The target is a bacterial acyl-CoA thioesterase.

Target sequence: MGNKITGQDHQDQDYWPISIPIVVGWGDMDSLGHVNNTRFLRWFEDARIELFRRIGTLELGPETRSGPILARVECVFRSPVRHPDVIASEIRANDVGTDRYTLEHRILSEQQQQVVALGSSRIIEVDYRTGEKVPLSAEILTALKQLCG

Starting minibinder sequence: MEIRKLSENATVEIREFEGYYEARVFIPNKNPSPFSYEVILIFQARTEEELEEKIEEIEREIN

Folding the sequences together gives this model.
Amino acid sequence: MGNKITGQDHQDQDYWPISIPIVVGWGDMDSLGHVNNTRFLRWFEDARIELFRRIGTLELGPETRSGPILARVECVFRSPVRHPDVIASEIRANDVGTDRYTLEHRILSEQQQQVVALGSSRIIEVDYRTGEKVPLSAEILTALKQLCG
Amino acid sequence: MEIRKLSENATVEIREFEGYYEARVFIPNKNPSPFSYEVILIFQARTEEELEEKIEEIEREIN
């Protein structure tokens, strides 16, 4: 059975088109001697903003009628991070639907040479005035497909 | 499985697995807007002591 949806396609698992290096500051740590867990959500956000820029949905202004909202963020902590370090906040798209998509996250630690956190962001396209879901534009759908793992 | 309230806005679900605990902290979206969203934080611990320390850390960070 030559099904390409099996877990044998290493290229799909290794495709992370966006990687943002972030220097871990001393001030990112709390009194317990490691980076505050909520900082990981900010690292996810940095990568998410870059993805929005690439797909053309980061233009904000009084005349923007519709765009993305963040419905949910999940973060799985695997290993604490400490200064000094440089992490890579990496993101890709998946589960692209008519009016929604999922962004998959991972955080890599240079000091530890491993993934230290995984996550997901659920994005829904809405009309900002009404809060109603609206379809993603063809342009955004095309750009998202280029960023899928 | 244990469910406990961490604050007015957050609960934690604790499950014991083979050799470790998994905690899931749920912070619901009570006021929908473009700037509010649901958060789920997931972590593991090998002992009850480690689990309680991590829960207390998260509780402090979200309150």

Every structure here, and the direction of every change in binding, is a computed prediction that no measurement has confirmed.

## Step 1: Y37G/E38S/I42W/R60E

In the starting binder, our first incumbent, Y37 rests on target L70, A71 and V73, and R60 grazes target L32. E38 makes backbone hydrogen bonds with target A71 and V73, and I42 with target C75 and F77. What does Y37G/E38S/I42W/R60E do?

It is predicted to diminish binding. The binder shifts: G37 and S38 now bond with target F77, while W42 lies over target L70 through V73. The strand pairing has changed register, though no single edit can be blamed.

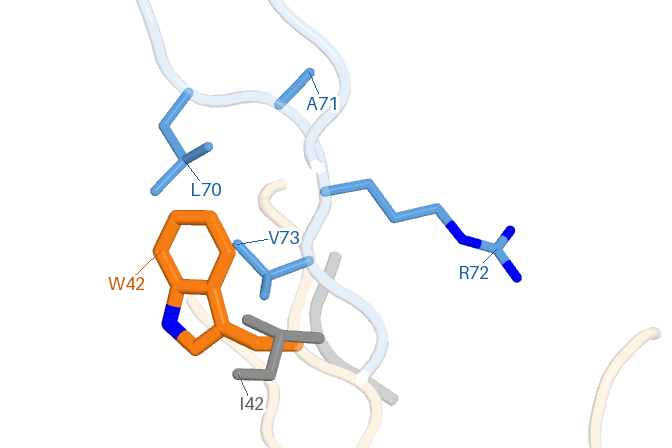
I42W beside target L70, A71, R72 and V73, with the old binder laid onto the new pose, the old side chain gray, the new one orange and target residues blue. The close-ups each come from a single predicted structure, whose polar contacts are dashed; only those that persist from model to model count as bonds in the text.

## Step 2: E38D

Besides its backbone bonds, binder E38 lies against target R72. What happens with E38D, which keeps the charge and removes one carbon?

The edit is predicted to destabilize the complex. The pose changes, and D38 pairs with target F77. Glutamate's reach toward R72 may help set the register.

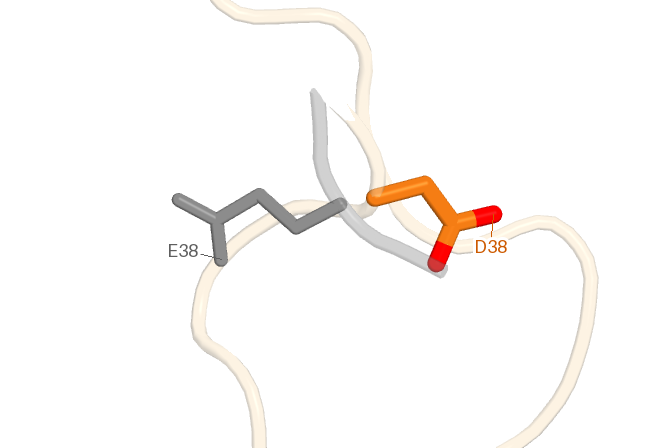
E38D, with the old binder overlaid on the new pose.

## Step 3: S36T/L41Y/F43V/E57Y

Binder S36 grazes target L70, binder L41 meets target L41 and F77, and binder F43 also touches F77. Binder E57 rests on target L32 and hydrogen-bonds to H34. How does S36T/L41Y/F43V/E57Y fare?

It is predicted to diminish binding greatly. In a new pose, Y41 and V43 sit by target R72, T36 grazes target N37, and Y57 has no lasting partner. Disrupted nonpolar packing around F77 is one plausible cause.

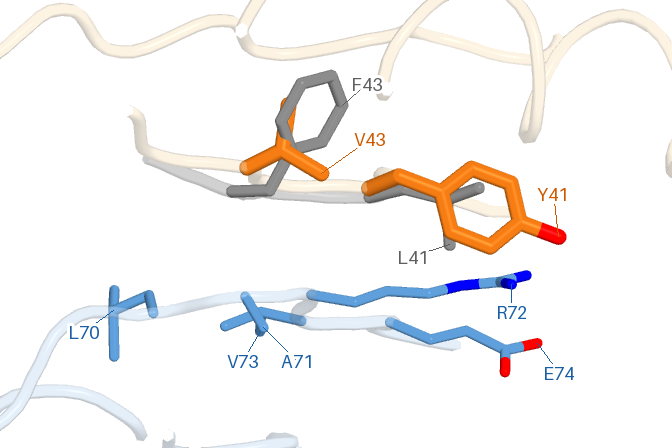
L41Y/F43V near target L70 through E74, with the old binder overlaid on the new pose.

## Step 4: I42L

Binder I42 leans on target V76 while its backbone pairs with C75 and F77. What follows from I42L, a swap between isomers?

This is predicted to destabilize the complex severely. No reliable pose emerges, so contacts cannot explain why. Isoleucine branches at its beta carbon, which suits strands, and losing that branch may matter.

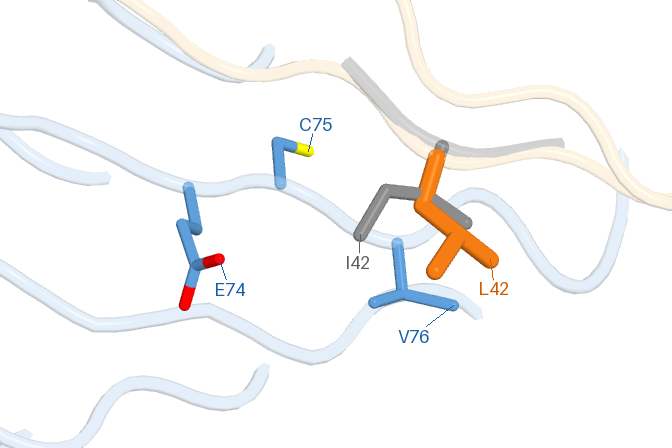
I42L laid onto the earlier pose, beside target E74, C75 and V76.

## Step 5: E38R/F43M/R60K/E61D

Binder E38, F43 and R60 lie by target R72, F77 and L32 respectively, and E61 touches target N36 and N37 near D30. Where does E38R/F43M/R60K/E61D lead?

The set is predicted to diminish binding sharply, and the binder cannot be placed with confidence. Repulsion between R38 and target R72 is possible, but nothing isolates it.

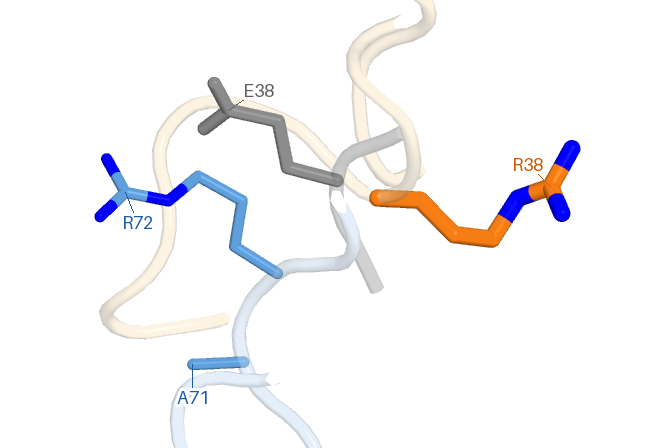
E38R laid onto the earlier pose, beside target A71 and R72.

## Step 6: I40L/I42M/I58A/E61D

Binder I40 touches target R72 and E74 and pairs with V73 and C75. Binder I42 meets target V76, while I58 and E61 meet target N37. What would you expect of I40L/I42M/I58A/E61D?

It is predicted to destabilize the complex greatly. Yet L40 and M42 keep the strand contacts, and D61 hydrogen-bonds to target N36 and N37, still near D30. A58 now hardly reaches N37. That loss, or the two missing beta branches, may contribute.

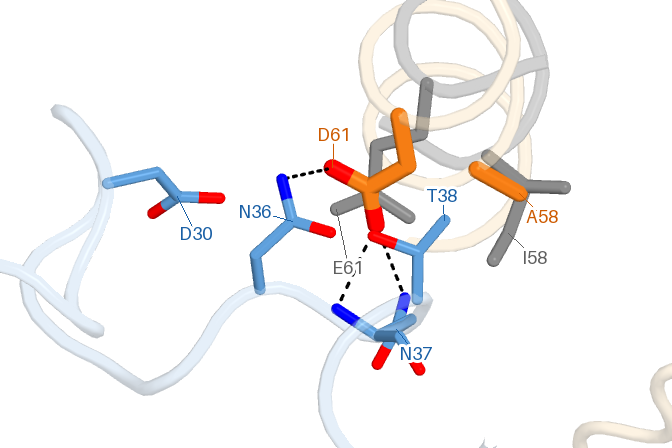
I58A/E61D with target D30, N36, N37 and T38.

## Step 7: E38W

Return to binder E38, lying against target R72. What does the large ring of E38W bring?

The edit is predicted to diminish binding. The backbone bonds survive and binder F35 gains target I69, V126 and G131, but the R72 contact goes. As with aspartate, the inference is that a long acidic side chain suits this arginine.

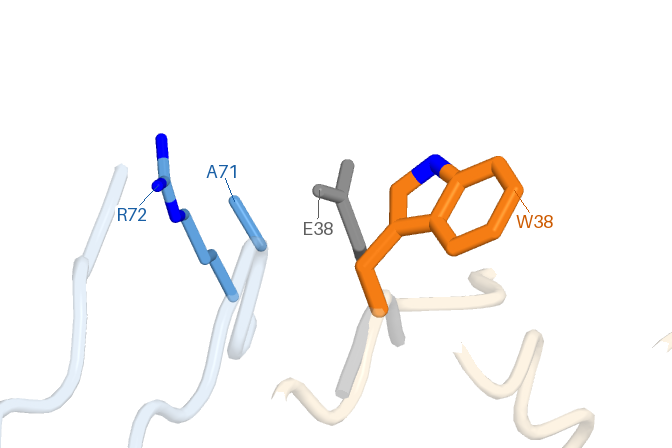
E38W with target A71 and R72.

## Step 8: E61Q

Binder E61 touches target N36 and N37, bonds to the N37 backbone and sits near the acidic D30. What comes of E61Q?

It is predicted to stabilize the complex, and the variant becomes the incumbent. Q61 hydrogen-bonds to target D30 and N37 and keeps its packing, while binder F35 picks up target L41. The neutral amide probably trades charge repulsion for a hydrogen bond without losing reach.

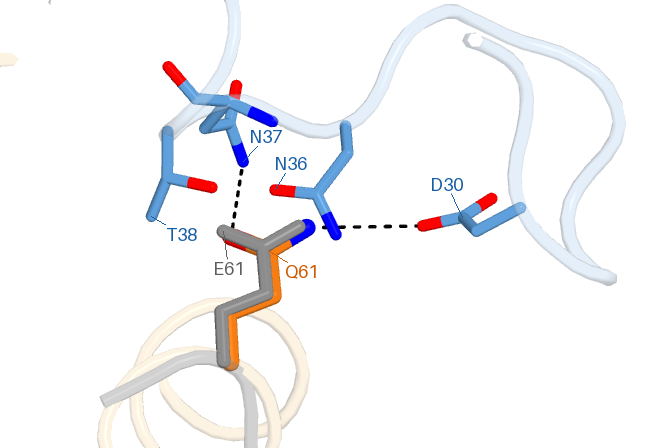
E61Q with target D30, N36, N37 and T38.

## Step 9: T11I/V39I/I40V/I58V

Binder T11 has no lasting contact, and V39 grazes target L41 and V73. I40 rests on target R72 and E74, and I58 on target N37. With Q61 carried forward, how does T11I/V39I/I40V/I58V do?

The combination is predicted to diminish binding steeply. With no dependable pose, contacts offer no explanation.

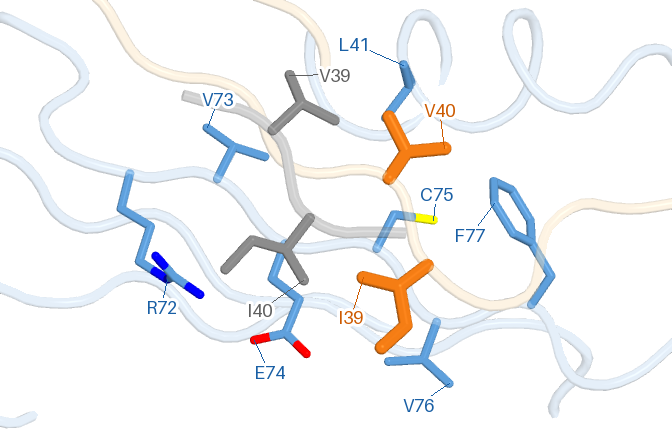
V39I/I40V with target L41 and R72 through F77.

## Step 10: F35S/S36V/F43L/E57H

Binder F35 touches target L41, S36 grazes target L70, F43 meets target F77, and E57 sits on target L32 and H34 near D30. What is the effect of F35S/S36V/F43L/E57H?

These edits are predicted to destabilize the complex. H57 bonds to target D30 but leaves H34, and L43 keeps target F77. S35 has no steady partner, and binder E38 loses target R72. The losses may outweigh the relief of charge repulsion.

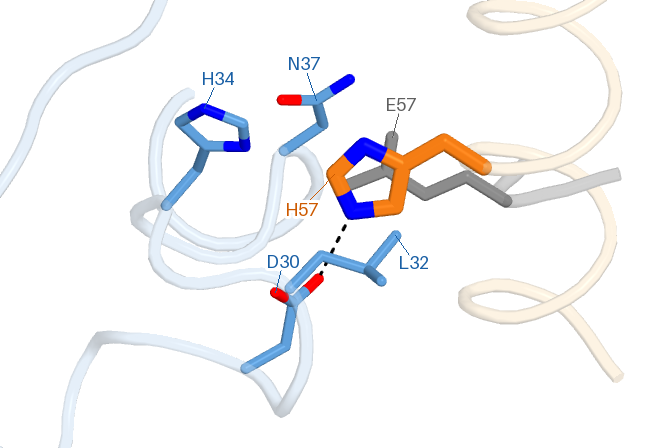
E57H with target D30, L32, H34 and N37.

## Step 11: S36P

Binder S36, in a loop, only brushes target L70. What happens when S36P restricts its backbone?

Proline is predicted to diminish binding greatly. The binder adopts another pose, with P36 brushing target N37. Perhaps this loop, with its present neighbors, cannot accept proline and hold its place.

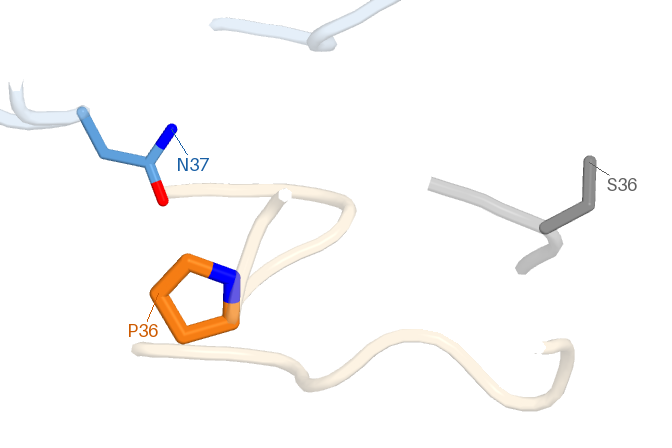
S36P near target N37, with the old binder overlaid on the new pose.

## Step 12: I42V

Consider binder I42 on target V76 again. How does I42V compare?

It is predicted to leave binding about unchanged, so the incumbent stays. V42 retains the packing and backbone bonds. Set beside leucine, this suggests that beta branching matters more than size here.

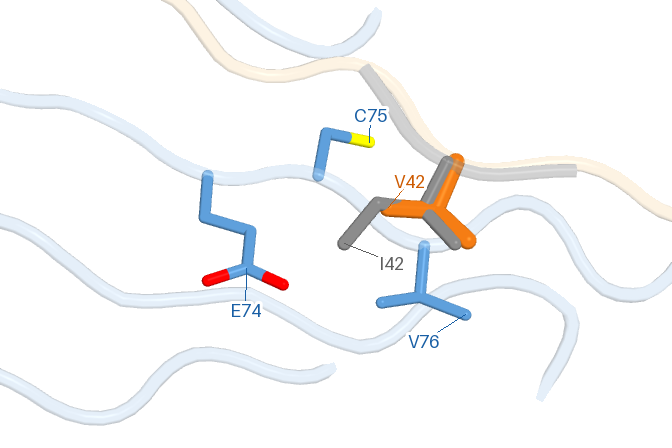
I42V with target E74, C75 and V76.

## Step 13: I40V

Binder I40 spans target R72 and E74. What does the same trimming, I40V, do there?

Predicted stability is essentially the same, and the edit is not kept. V40 gives up target R72 but holds E74 and the backbone bonds, which seem sufficient.

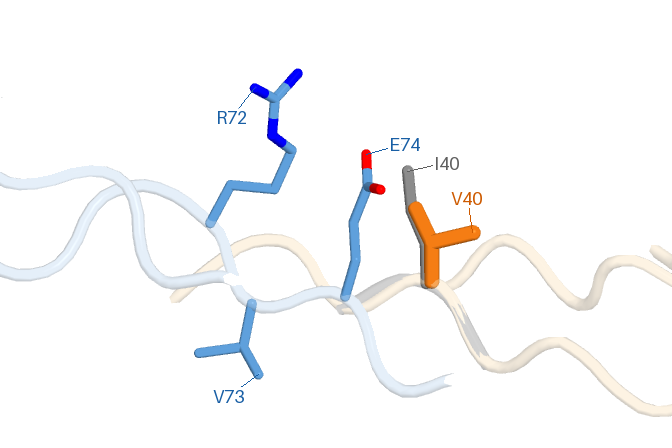
I40V with target R72, V73 and E74.

## Step 14: F35M/I40V/I42V/F43L

Binder I40 and I42 line the target strand, while F35 and F43 touch target L41 and F77 respectively. What about F35M/I40V/I42V/F43L?

Together they are predicted to destabilize the complex severely. The valines stay paired and L43 keeps target F77, but M35 has no stable contact. Target R72 loses binder E38 and has the positive binder R24 nearby. Losing both rings may be costly, or individually tolerated trims may add up.

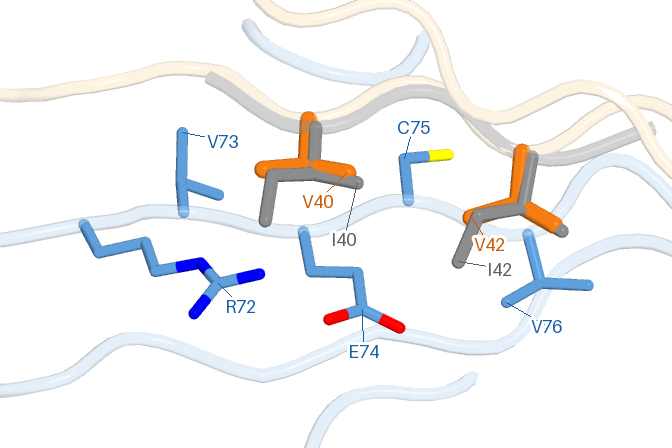
I40V/I42V with target R72 through V76.

## Step 15: F35V/I40A/L41R/E57A

Binder F35 meets target L41, I40 meets target R72 and E74, binder L41 meets target F77, and E57 meets target L32 and H34. Which way does F35V/I40A/L41R/E57A go?

It is predicted to diminish binding greatly, leaving no trustworthy pose. Three side chains shrink and a charge is aimed at a nonpolar patch, but these are only candidate causes.

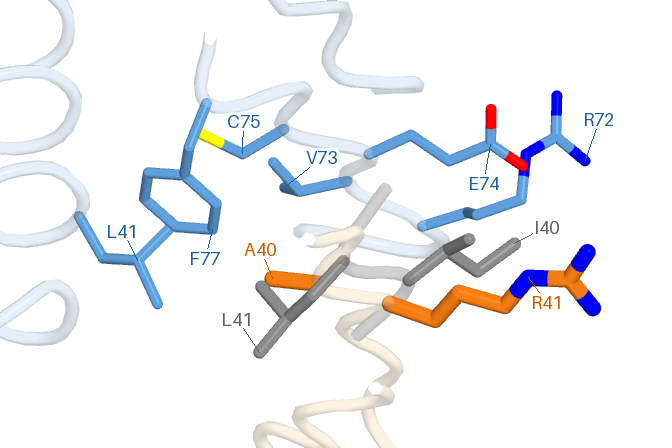
I40A/L41R with target L41, R72 through C75, and F77.

## Step 16: S33M

Binder S33 sits in a loop without a lasting target contact. What does S33M change?

The edit is predicted to destabilize the complex. M33 finds no partner either, but binder F35 moves from target L41 to I69 and Y128, the two chains' L41 residues meet, and binder E38 loses target R72. The effect is probably indirect, through loop shape.

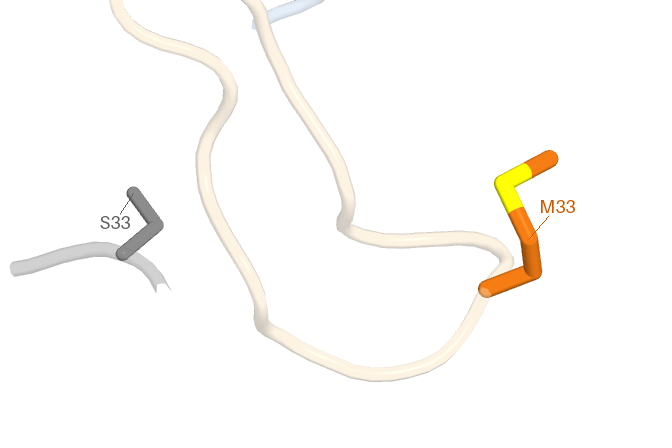
S33M, with the old binder overlaid on the new pose.

## Step 17: N29A/S36P/Y37I/L41F

Binder N29 has no steady partner, S36 brushes target L70, Y37 rests on target L70 and V73, and binder L41 touches target F77. What results from N29A/S36P/Y37I/L41F?

The set is predicted to boost binding and gives a new incumbent. F41 contacts target N37, T38, L41 and F77. I37 keeps target L70, P36 brushes target L70 and A71, and A29 has no steady contact. Binder F35 shifts to target I69 and V126.

Fuller packing by F41 is a plausible reason, though no variant isolates it. Notice that S36P alone is predicted to be very harmful, so its neighbors may accommodate or outweigh it.

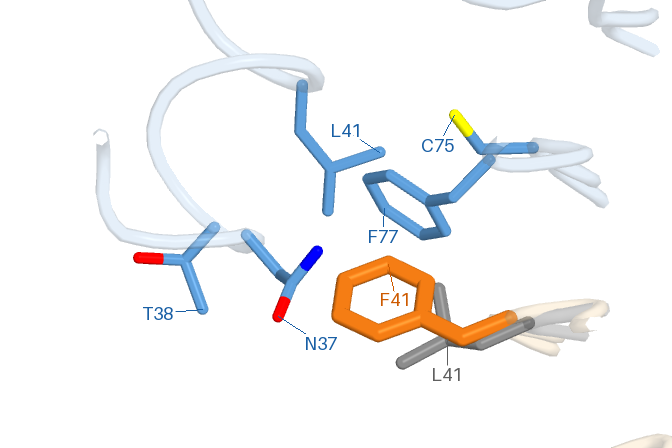
Binder edit L41F with target N37, T38, L41, C75 and F77.

## What the target wants

The best design overall carries N29A/S36P/Y37I/L41F/E61Q. It is predicted to bind better than the start, with a confidently modelled interface.

Final sequence: MEIRKLSENATVEIREFEGYYEARVFIPAKNPSPFPIEVIFIFQARTEEELEEKIEEIERQIN

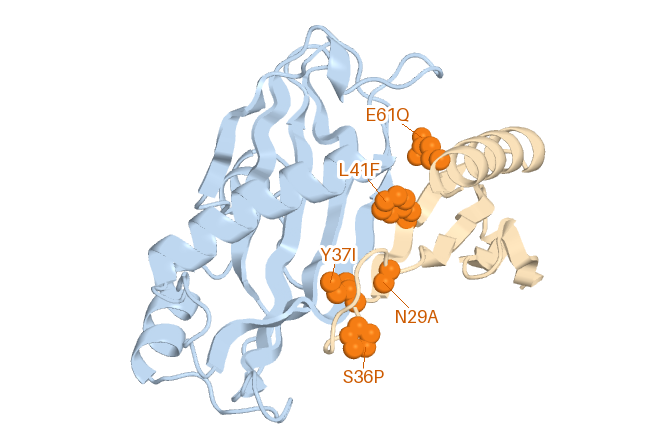
The final complex, with the target pale blue, the binder pale orange and side chains that differ from the start as orange spheres.

The predictions favor a binder strand whose positions 38, 40 and 42 pair with the backbone of target A71, V73, C75 and F77. Glutamate suits 38, forming a salt bridge with target R72 in the final model, where binder R24 forms another with target E74. Beta-branched residues suit 40 and 42, with valine tolerated at either one alone.

Around that strand, the favored design has phenylalanines at 41 and 43 against target F77 and N37, and another at 35 against target I69, V126, Y128 and G131, though the evidence for all three comes from combined edits. On the binder helix, the clearest preference is neutral glutamine at 61 beside target D30, while E57 bonds to target H34 and I58 rests on target N37.

The predictions disfavor aspartate or tryptophan at binder position 38, leucine at 42, an acid at 61, and shrinking several contact residues at once. They also counsel care at loop positions 33 and 36, where residues that hardly meet the target can still alter the modelled interface.